Side-chain replacements in a nanobody directed at MICA_1917

The target was the UPF0235 protein MICA_1917 from Micavibrio aeruginosavorus.

Target sequence: MARNNDLNGAVLHIRLSPGASSDGFRGWMTDEQGRDVLKISVTAIAENGKANEALIKLLSKTLKHPKTAIEIRSGHTDRNKVLYFDGLAADTLASRLPR

Starting nanobody (VHH), numbered sequentially along the chain: EVQLQASGGGLVQAGGSLRLSCAASGRTSSLFKMAWFRQAPGKEREFVTAINLFSGTPSYTDSVKGRFTISRDNAKNTVYLEMNSLKPEDTAVYYCATTLGYSPRAVSEESAYDYWGQGTQVTVSS

Here is the predicted structure of the unmutated complex.
């Protein structure tokens, strides 16, 4: 069932564009390894973790999931990031993500 | 809880065309991606194509680019594979597969897919 989750949460690959004109979701892309990656823009600049904070805030609101249960598992300083949502089922994640 | 029904296979001469269908039933509201894999006699099953059901974005293995087209009809929970300019090396059993929810795995990994259809035979004669 939850093959792409561990038993405790869900994983999401994203590509962050900091310093954009607006916050928002910019659709899906496919990376060079064939993974589905969600493009996300934030107005916050890539400085002192501000873009990462804005990203987590946006995702928390969109997914109705606590900020403290959202972890950047890789790519803290990279636009390509792997996020983990502790306690969120994969099908709930999918139903709440933008189309 | 999801069933996949693959159909549309058959025998065709090289250069010909076929259209495969994969219909999903059951708990289809969370389906995120659908894919086709194929297995030729004596070979490992290999990725052919996939489509993201949210965006409509397709992915193709190199050997089929320009010849195969995947499309979706979300109202019918069905994807189609239009296969043109068929070659004898396309001969295989074609399997459709789907993911429940988002999968972080690469599109070509069989482990990314939660449910699999029974397959439909495609035979391309020279």

All structures and effects on binding were computed rather than measured, and these predictions may be mistaken.

The first design carried p.Tyr102Glu in CDR3, and its predicted affinity was far lower than that of the starting nanobody. Binder Tyr102 had rested against Leu12, Trp28 and Asp36 on the target's strands and formed hydrogen bonds with the backbone of target His13 and Asp36. With glutamate there, the nanobody could not be placed reliably. The replacement probably removed a ring needed to cover nonpolar surface while bringing a negative charge close to target Asp36. The starting sequence remained the current lead, the best design so far and the basis for the next.

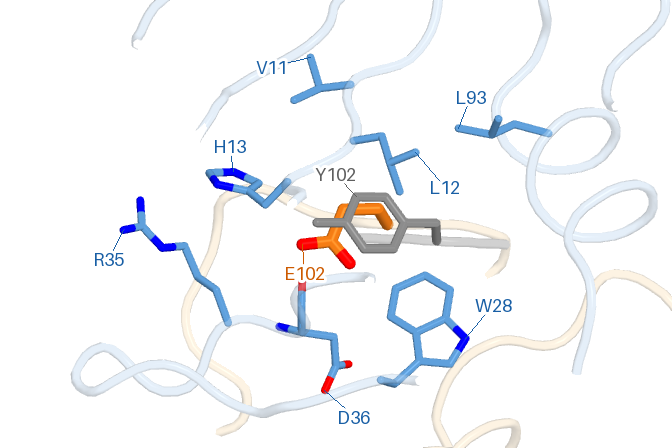
The p.Tyr102Glu site, with the old side chain in gray, the new one in orange and target residues, including Leu12, His13, Trp28 and Asp36, in blue. In every panel, a dashed line is a polar contact in that particular model; the text counts only contacts that most of the models share.

In CDR1, p.Phe32Ile was predicted to diminish binding sharply. The binder's phenylalanine had lain against target Trp28 and Asp36, whereas the isoleucine design had no dependable binding geometry. Isoleucine is also hydrophobic, but it is branched and lacks a flat aromatic face, which suggested that nonpolar character alone was insufficient here.

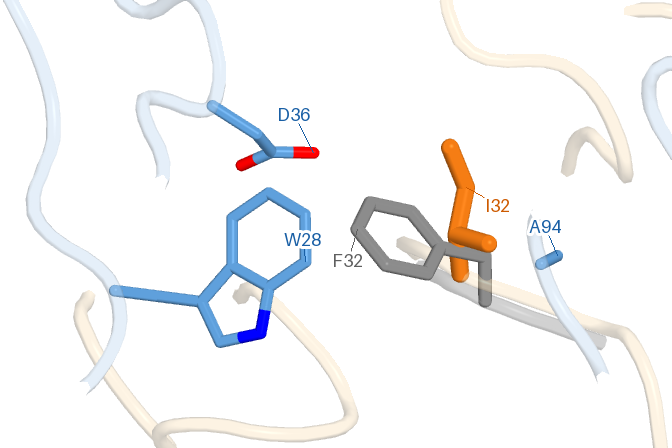
Binder p.Phe32Ile beside target Trp28, Asp36 and Ala94.

The CDR3 replacement p.Asp114Glu came out far behind the current lead in the prediction. Binder Asp114 had formed a salt bridge with Arg3 near the target's amino terminus, and no trustworthy arrangement emerged with glutamate. Because the charge was preserved, the extra methylene group may have misplaced the carboxylate, although this contact hardly explained so large a loss.

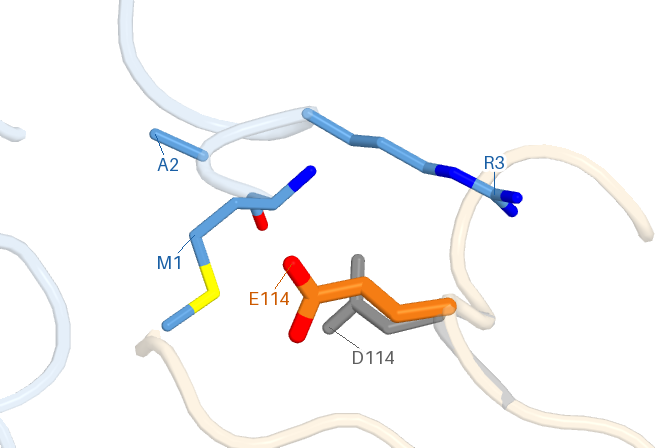
Target Met1, Ala2 and Arg3 with p.Asp114Glu, laid onto the earlier design's pose.

With p.Phe32Asn, the modelled interaction got weaker. The contacts of the binder's ring with target Trp28 and Asp36 gave way to an uncertain placement of the whole nanobody. A small polar amide would be expected to cover the tryptophan poorly, but why it cost less than isoleucine was unclear.

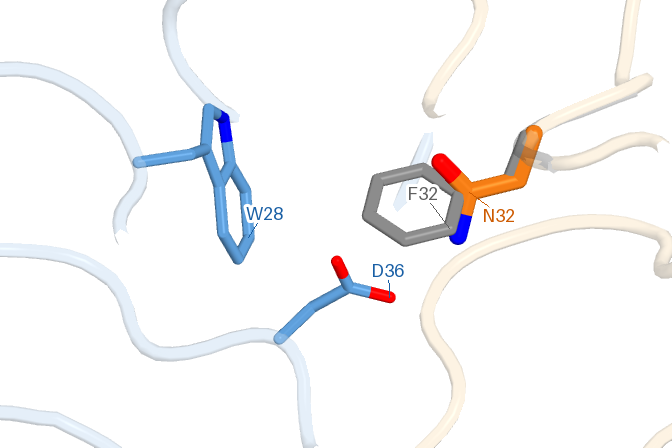
The p.Phe32Asn design superimposed on the earlier pose, with target Trp28 and Asp36.

The next design, p.Tyr102Phe, was inferior to the current lead by the score. It kept the ring that had met target Leu12, Trp28 and Asp36 and removed only the hydroxyl, yet its position on the target was unresolved. The hydroxyl plausibly anchored the ring by hydrogen bonding to the target backbone. The penalty was milder than with glutamate, consistent with a contribution from the ring itself.

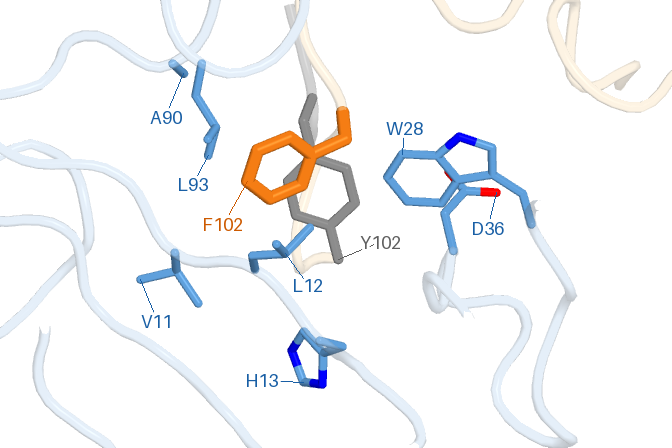
Binder p.Tyr102Phe among target residues including Leu12, His13, Trp28 and Asp36.

Lengthening a CDR2 side chain through p.Asn52Gln made the modelled interaction much weaker. Binder Asn52 had been hydrogen bonded to target Asp36, and no contacts could be assigned with confidence after the change. Glutamine offers the same amide one carbon farther from the backbone, so the site appeared to depend on the exact reach of that group.

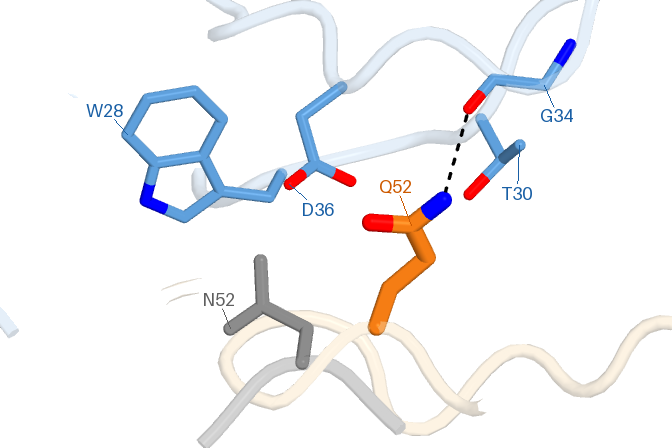
The p.Asn52Gln site with target Trp28, Thr30, Gly34 and Asp36.

A design combining p.Gly101Leu and p.Tyr102Phe in CDR3 came out behind in the prediction. In the current lead, Gly101 had only grazed Ala94 in a target helix, while Tyr102 engaged the strands. The paired replacements gave no reliable complex. Loss of the hydroxyl could have accounted for the result, since p.Tyr102Phe had also fallen behind alone, and little could be concluded about the leucine.

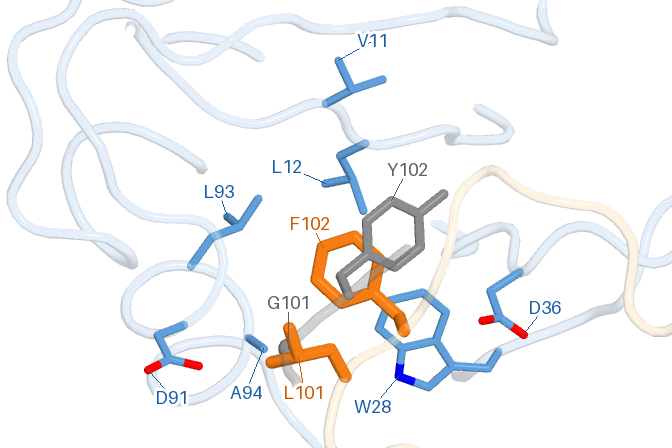
Binder p.Gly101Leu and p.Tyr102Phe near target Leu12, Trp28, Asp36 and Ala94.

Predicted affinity was lower with p.Asp114Asn. Asparagine is close to aspartate in size but is neutral, so it could not preserve the salt bridge to target Arg3, and the binding mode became uncertain. Together with the glutamate result, this suggested that both charge and length mattered at binder position 114 in the starting nanobody, which was still the current lead.

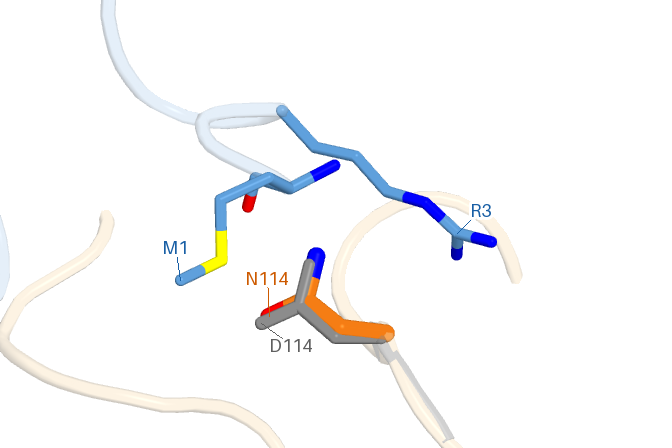
Target Met1 and Arg3 with p.Asp114Asn, overlaid on the earlier design's pose.

The CDR2 replacement p.Ser55Gly was predicted to boost binding. Binder Ser55 had sat against target Trp28. Glycine made only marginal contact with that residue, but binder Asn52 now leaned on it. Removing the side chain may have given the loop the room or backbone freedom to settle differently around the tryptophan. This design became the current lead.

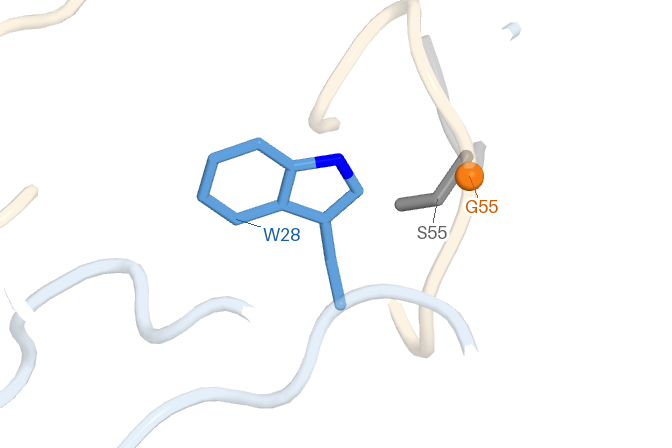
Binder p.Ser55Gly next to target Trp28.

Adding p.Ala106Pro in CDR3 made the modelled interaction stronger. Where alanine had contacted target Gly34, proline lay against target Arg35. New hydrogen bonds joined binder Lys33 to the backbone of target Gly34, the backbone of binder Gly56 to that of target Trp28, and the backbone of binder Thr57 to target Thr30. In exchange, binder Arg27 lost a salt bridge to target Asp91, binder Tyr102 lost contact with target Val11, and binder Val107 lost its backbone hydrogen bond to target Gly34. Proline restricts backbone motion and may have steadied CDR3 in a shape that also seated CDR2 better. The current lead now carried Gly55 and Pro106.

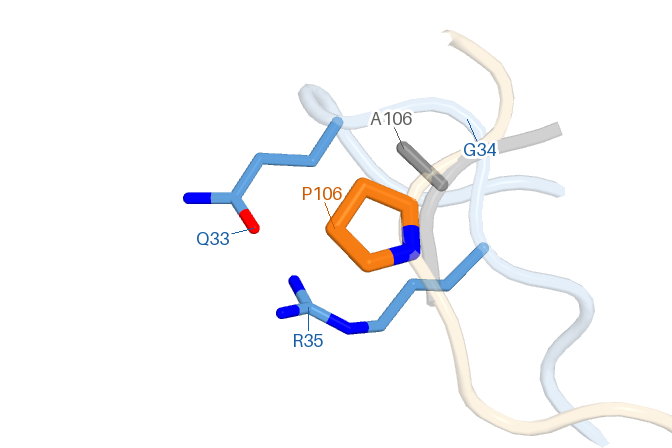
The p.Ala106Pro site alongside target Gln33, Gly34 and Arg35.

The pairing of p.Phe54His in CDR2 with p.Pro104Gly in CDR3 was inferior by the score. Histidine retained the phenylalanine's contact with target Arg99 and also reached target Trp28. Glycine kept the backbone hydrogen bond to target Arg35 but gave up the proline's contacts with target Asn4 and Val11. Although binder Tyr102 regained target Val11, the hydrogen bonds recently acquired by binder Lys33, Gly56 and Thr57 disappeared. A more flexible CDR3 was one possible cause, but the effects of the two replacements could not be separated, and neither was kept.

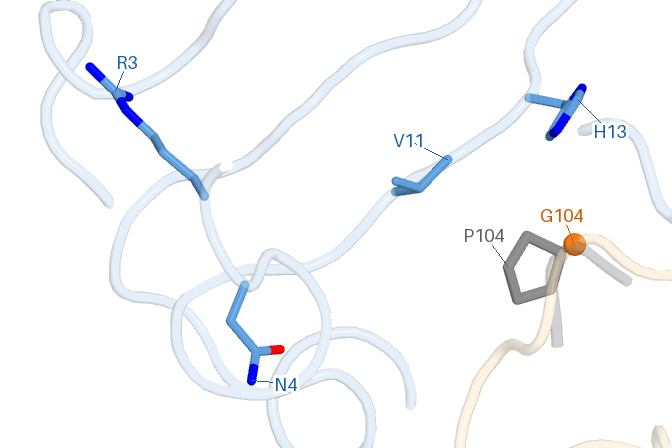
Binder p.Pro104Gly with target Arg3, Asn4, Val11 and His13.

Introduced together, p.Thr57Ser in CDR2 and p.Gly101Leu in CDR3 came out ahead in the prediction. Serine only brushed target Thr30, with which the threonine's backbone had formed a hydrogen bond, whereas leucine made fuller contact with target Ala94 than glycine had. Target Arg99 gained hydrogen bonds to the backbone of binder Ser30 and Leu100, as well as contact with binder Phe32. Binder Lys33 lost its bond to target Gly34, and target Arg3 lost its hydrogen bond to binder Leu100 and its contact with binder Ser103. Leucine plausibly filled space beside the target helix, this time with Tyr102 intact, though this comparison alone could not assign the gain. Both replacements were carried into the current lead.

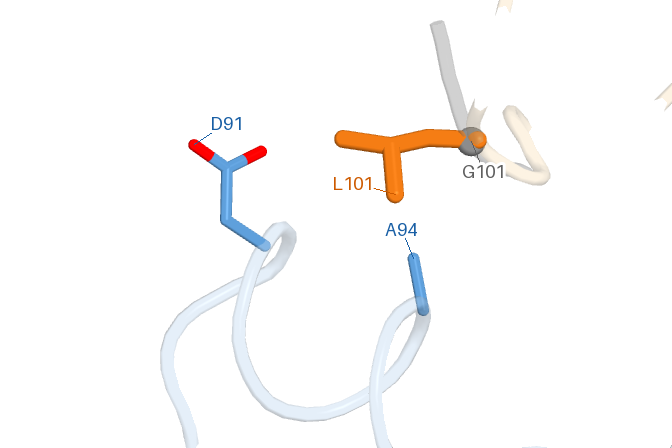
The p.Gly101Leu site facing target Asp91 and Ala94.

On this background, p.Asn52Ser gave a far lower predicted affinity. Binder Asn52 had both touched target Trp28 and hydrogen bonded to target Asp36. Serine held no persistent contact with the target, and binder Phe32 also parted from target Arg99. Serine was probably too short to span the gap, just as glutamine had seemed too long, and asparagine was retained.

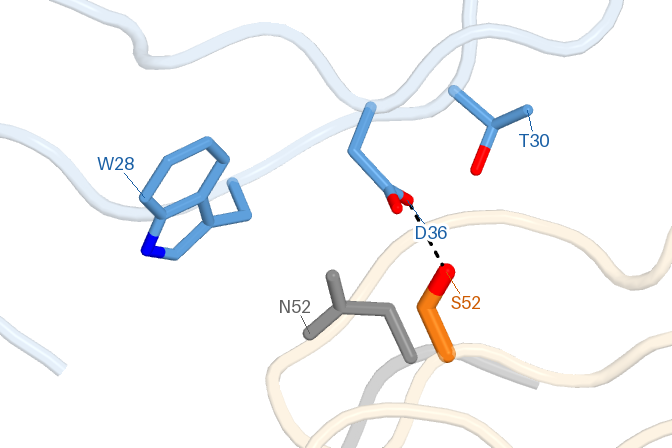
Binder p.Asn52Ser near target Trp28, Thr30 and Asp36.

Enlarging the aromatic ring through p.Tyr102Trp was predicted to diminish binding greatly. In the current lead, the tyrosine nestled among target Leu12, Trp28, Asp36 and Leu97 and bonded to the backbone of target His13. The tryptophan design found no well-defined position. Its bulkier ring presumably fitted poorly and could not reproduce the hydroxyl's hydrogen bond, in keeping with a need for both the shape and the polar tip of tyrosine.

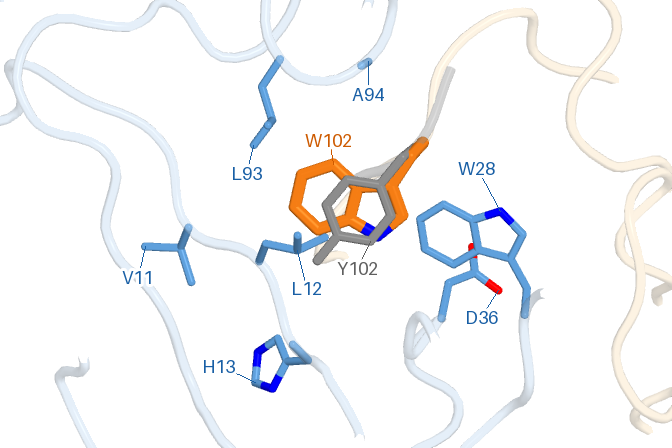
The p.Tyr102Trp site amid target residues including Leu12, His13, Trp28 and Asp36.

The design bearing p.Leu101Val was far inferior to the current lead by the score. Binder Leu101 had reached target Ala94, but with valine the complex could not be modelled with confidence. Valine is shorter and branches next to the backbone, so it may have constrained the loop without reaching the helix, offering neither the freedom of glycine nor the length of leucine.

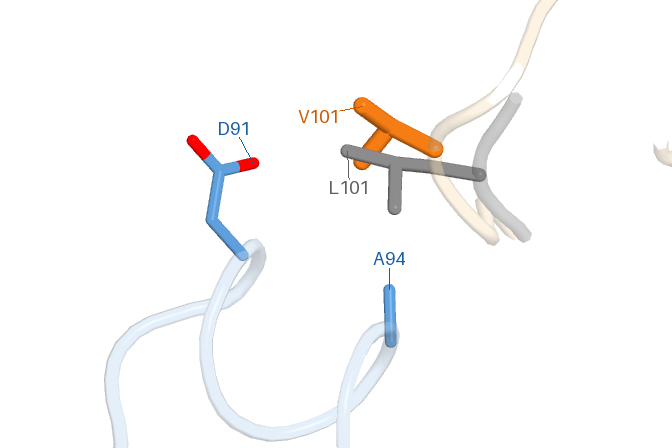
Binder p.Leu101Val placed on the earlier design's pose, with target Asp91 and Ala94.

The reversion p.Ser57Thr left predicted affinity essentially unchanged. Either side chain made only glancing contact with target Thr30, and the current lead kept serine. Because this design retained Leu101 while restoring the original threonine, it indicated that the earlier gain from the paired replacements had come mainly from p.Gly101Leu.

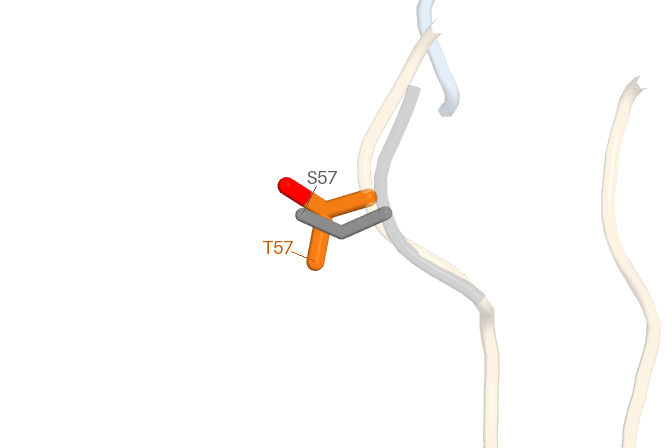
The p.Ser57Thr site, with no target residue near enough to be drawn.

With p.Phe32Tyr, the modelled interaction became much weaker. Binder Phe32 had contacted target Trp28, Asp36 and Arg99. Tyrosine stayed against Asp36 and formed a hydrogen bond with it, but lost Trp28 and Arg99, while binder Pro104 picked up target Asn4. Accommodating the hydroxyl may have drawn the ring out of its seat, at a cost the new bond did not repay. The replacement was not kept.

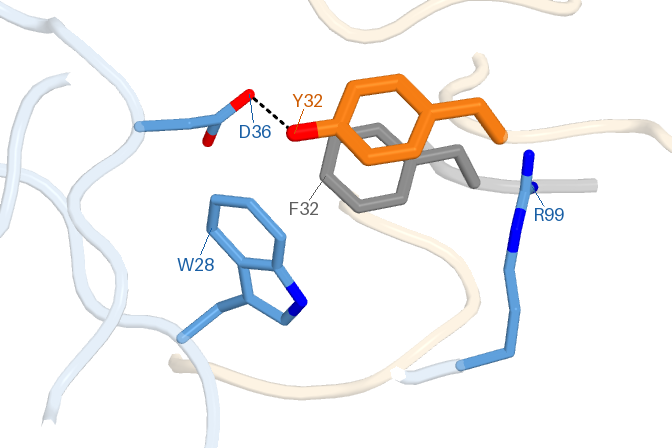
Binder p.Phe32Tyr with target Trp28, Asp36 and Arg99.

The best design overall combined p.Ser55Gly, p.Thr57Ser, p.Gly101Leu and p.Ala106Pro. It came out far ahead of the starting nanobody in the prediction, and its interface was modelled with moderate confidence.

Final sequence: EVQLQASGGGLVQAGGSLRLSCAASGRTSSLFKMAWFRQAPGKEREFVTAINLFGGSPSYTDSVKGRFTISRDNAKNTVYLEMNSLKPEDTAVYYCATTLLYSPRPVSEESAYDYWGQGTQVTVSS

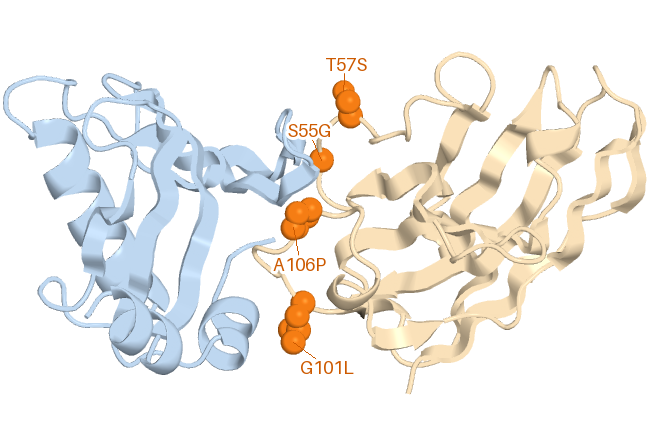
The whole final complex, with the target in pale blue, the binder in pale orange and the side chains that differ from the start as orange spheres.

Taken together, the predictions favored a binder that met target Trp28 and Asp36 with closely fitted side chains: phenylalanine at position 32, asparagine at 52 and tyrosine at 102, the last also bonding to the backbone of target His13. Binder Lys33 supplied a salt bridge to target Asp36, and binder Val107 again shared a backbone hydrogen bond with target Gly34 in the final model, though neither position was varied. The gains arose around this core, from glycine at 55 beside target Trp28, proline at 106 against target Arg35 and leucine at 101 reaching target Ala94. Position 57 accepted serine or threonine.

The predictions disfavored changing the size, shape or polarity of the core side chains, shortening Leu101 to valine, and exchanging Phe54 and Pro104 together for histidine and glycine. They also favored keeping aspartate at binder position 114, although its salt bridge was not among the final contacts. Chemical similarity was a poor guide for this target, since adding or removing a single hydroxyl or methylene group in the core was enough to lower predicted affinity.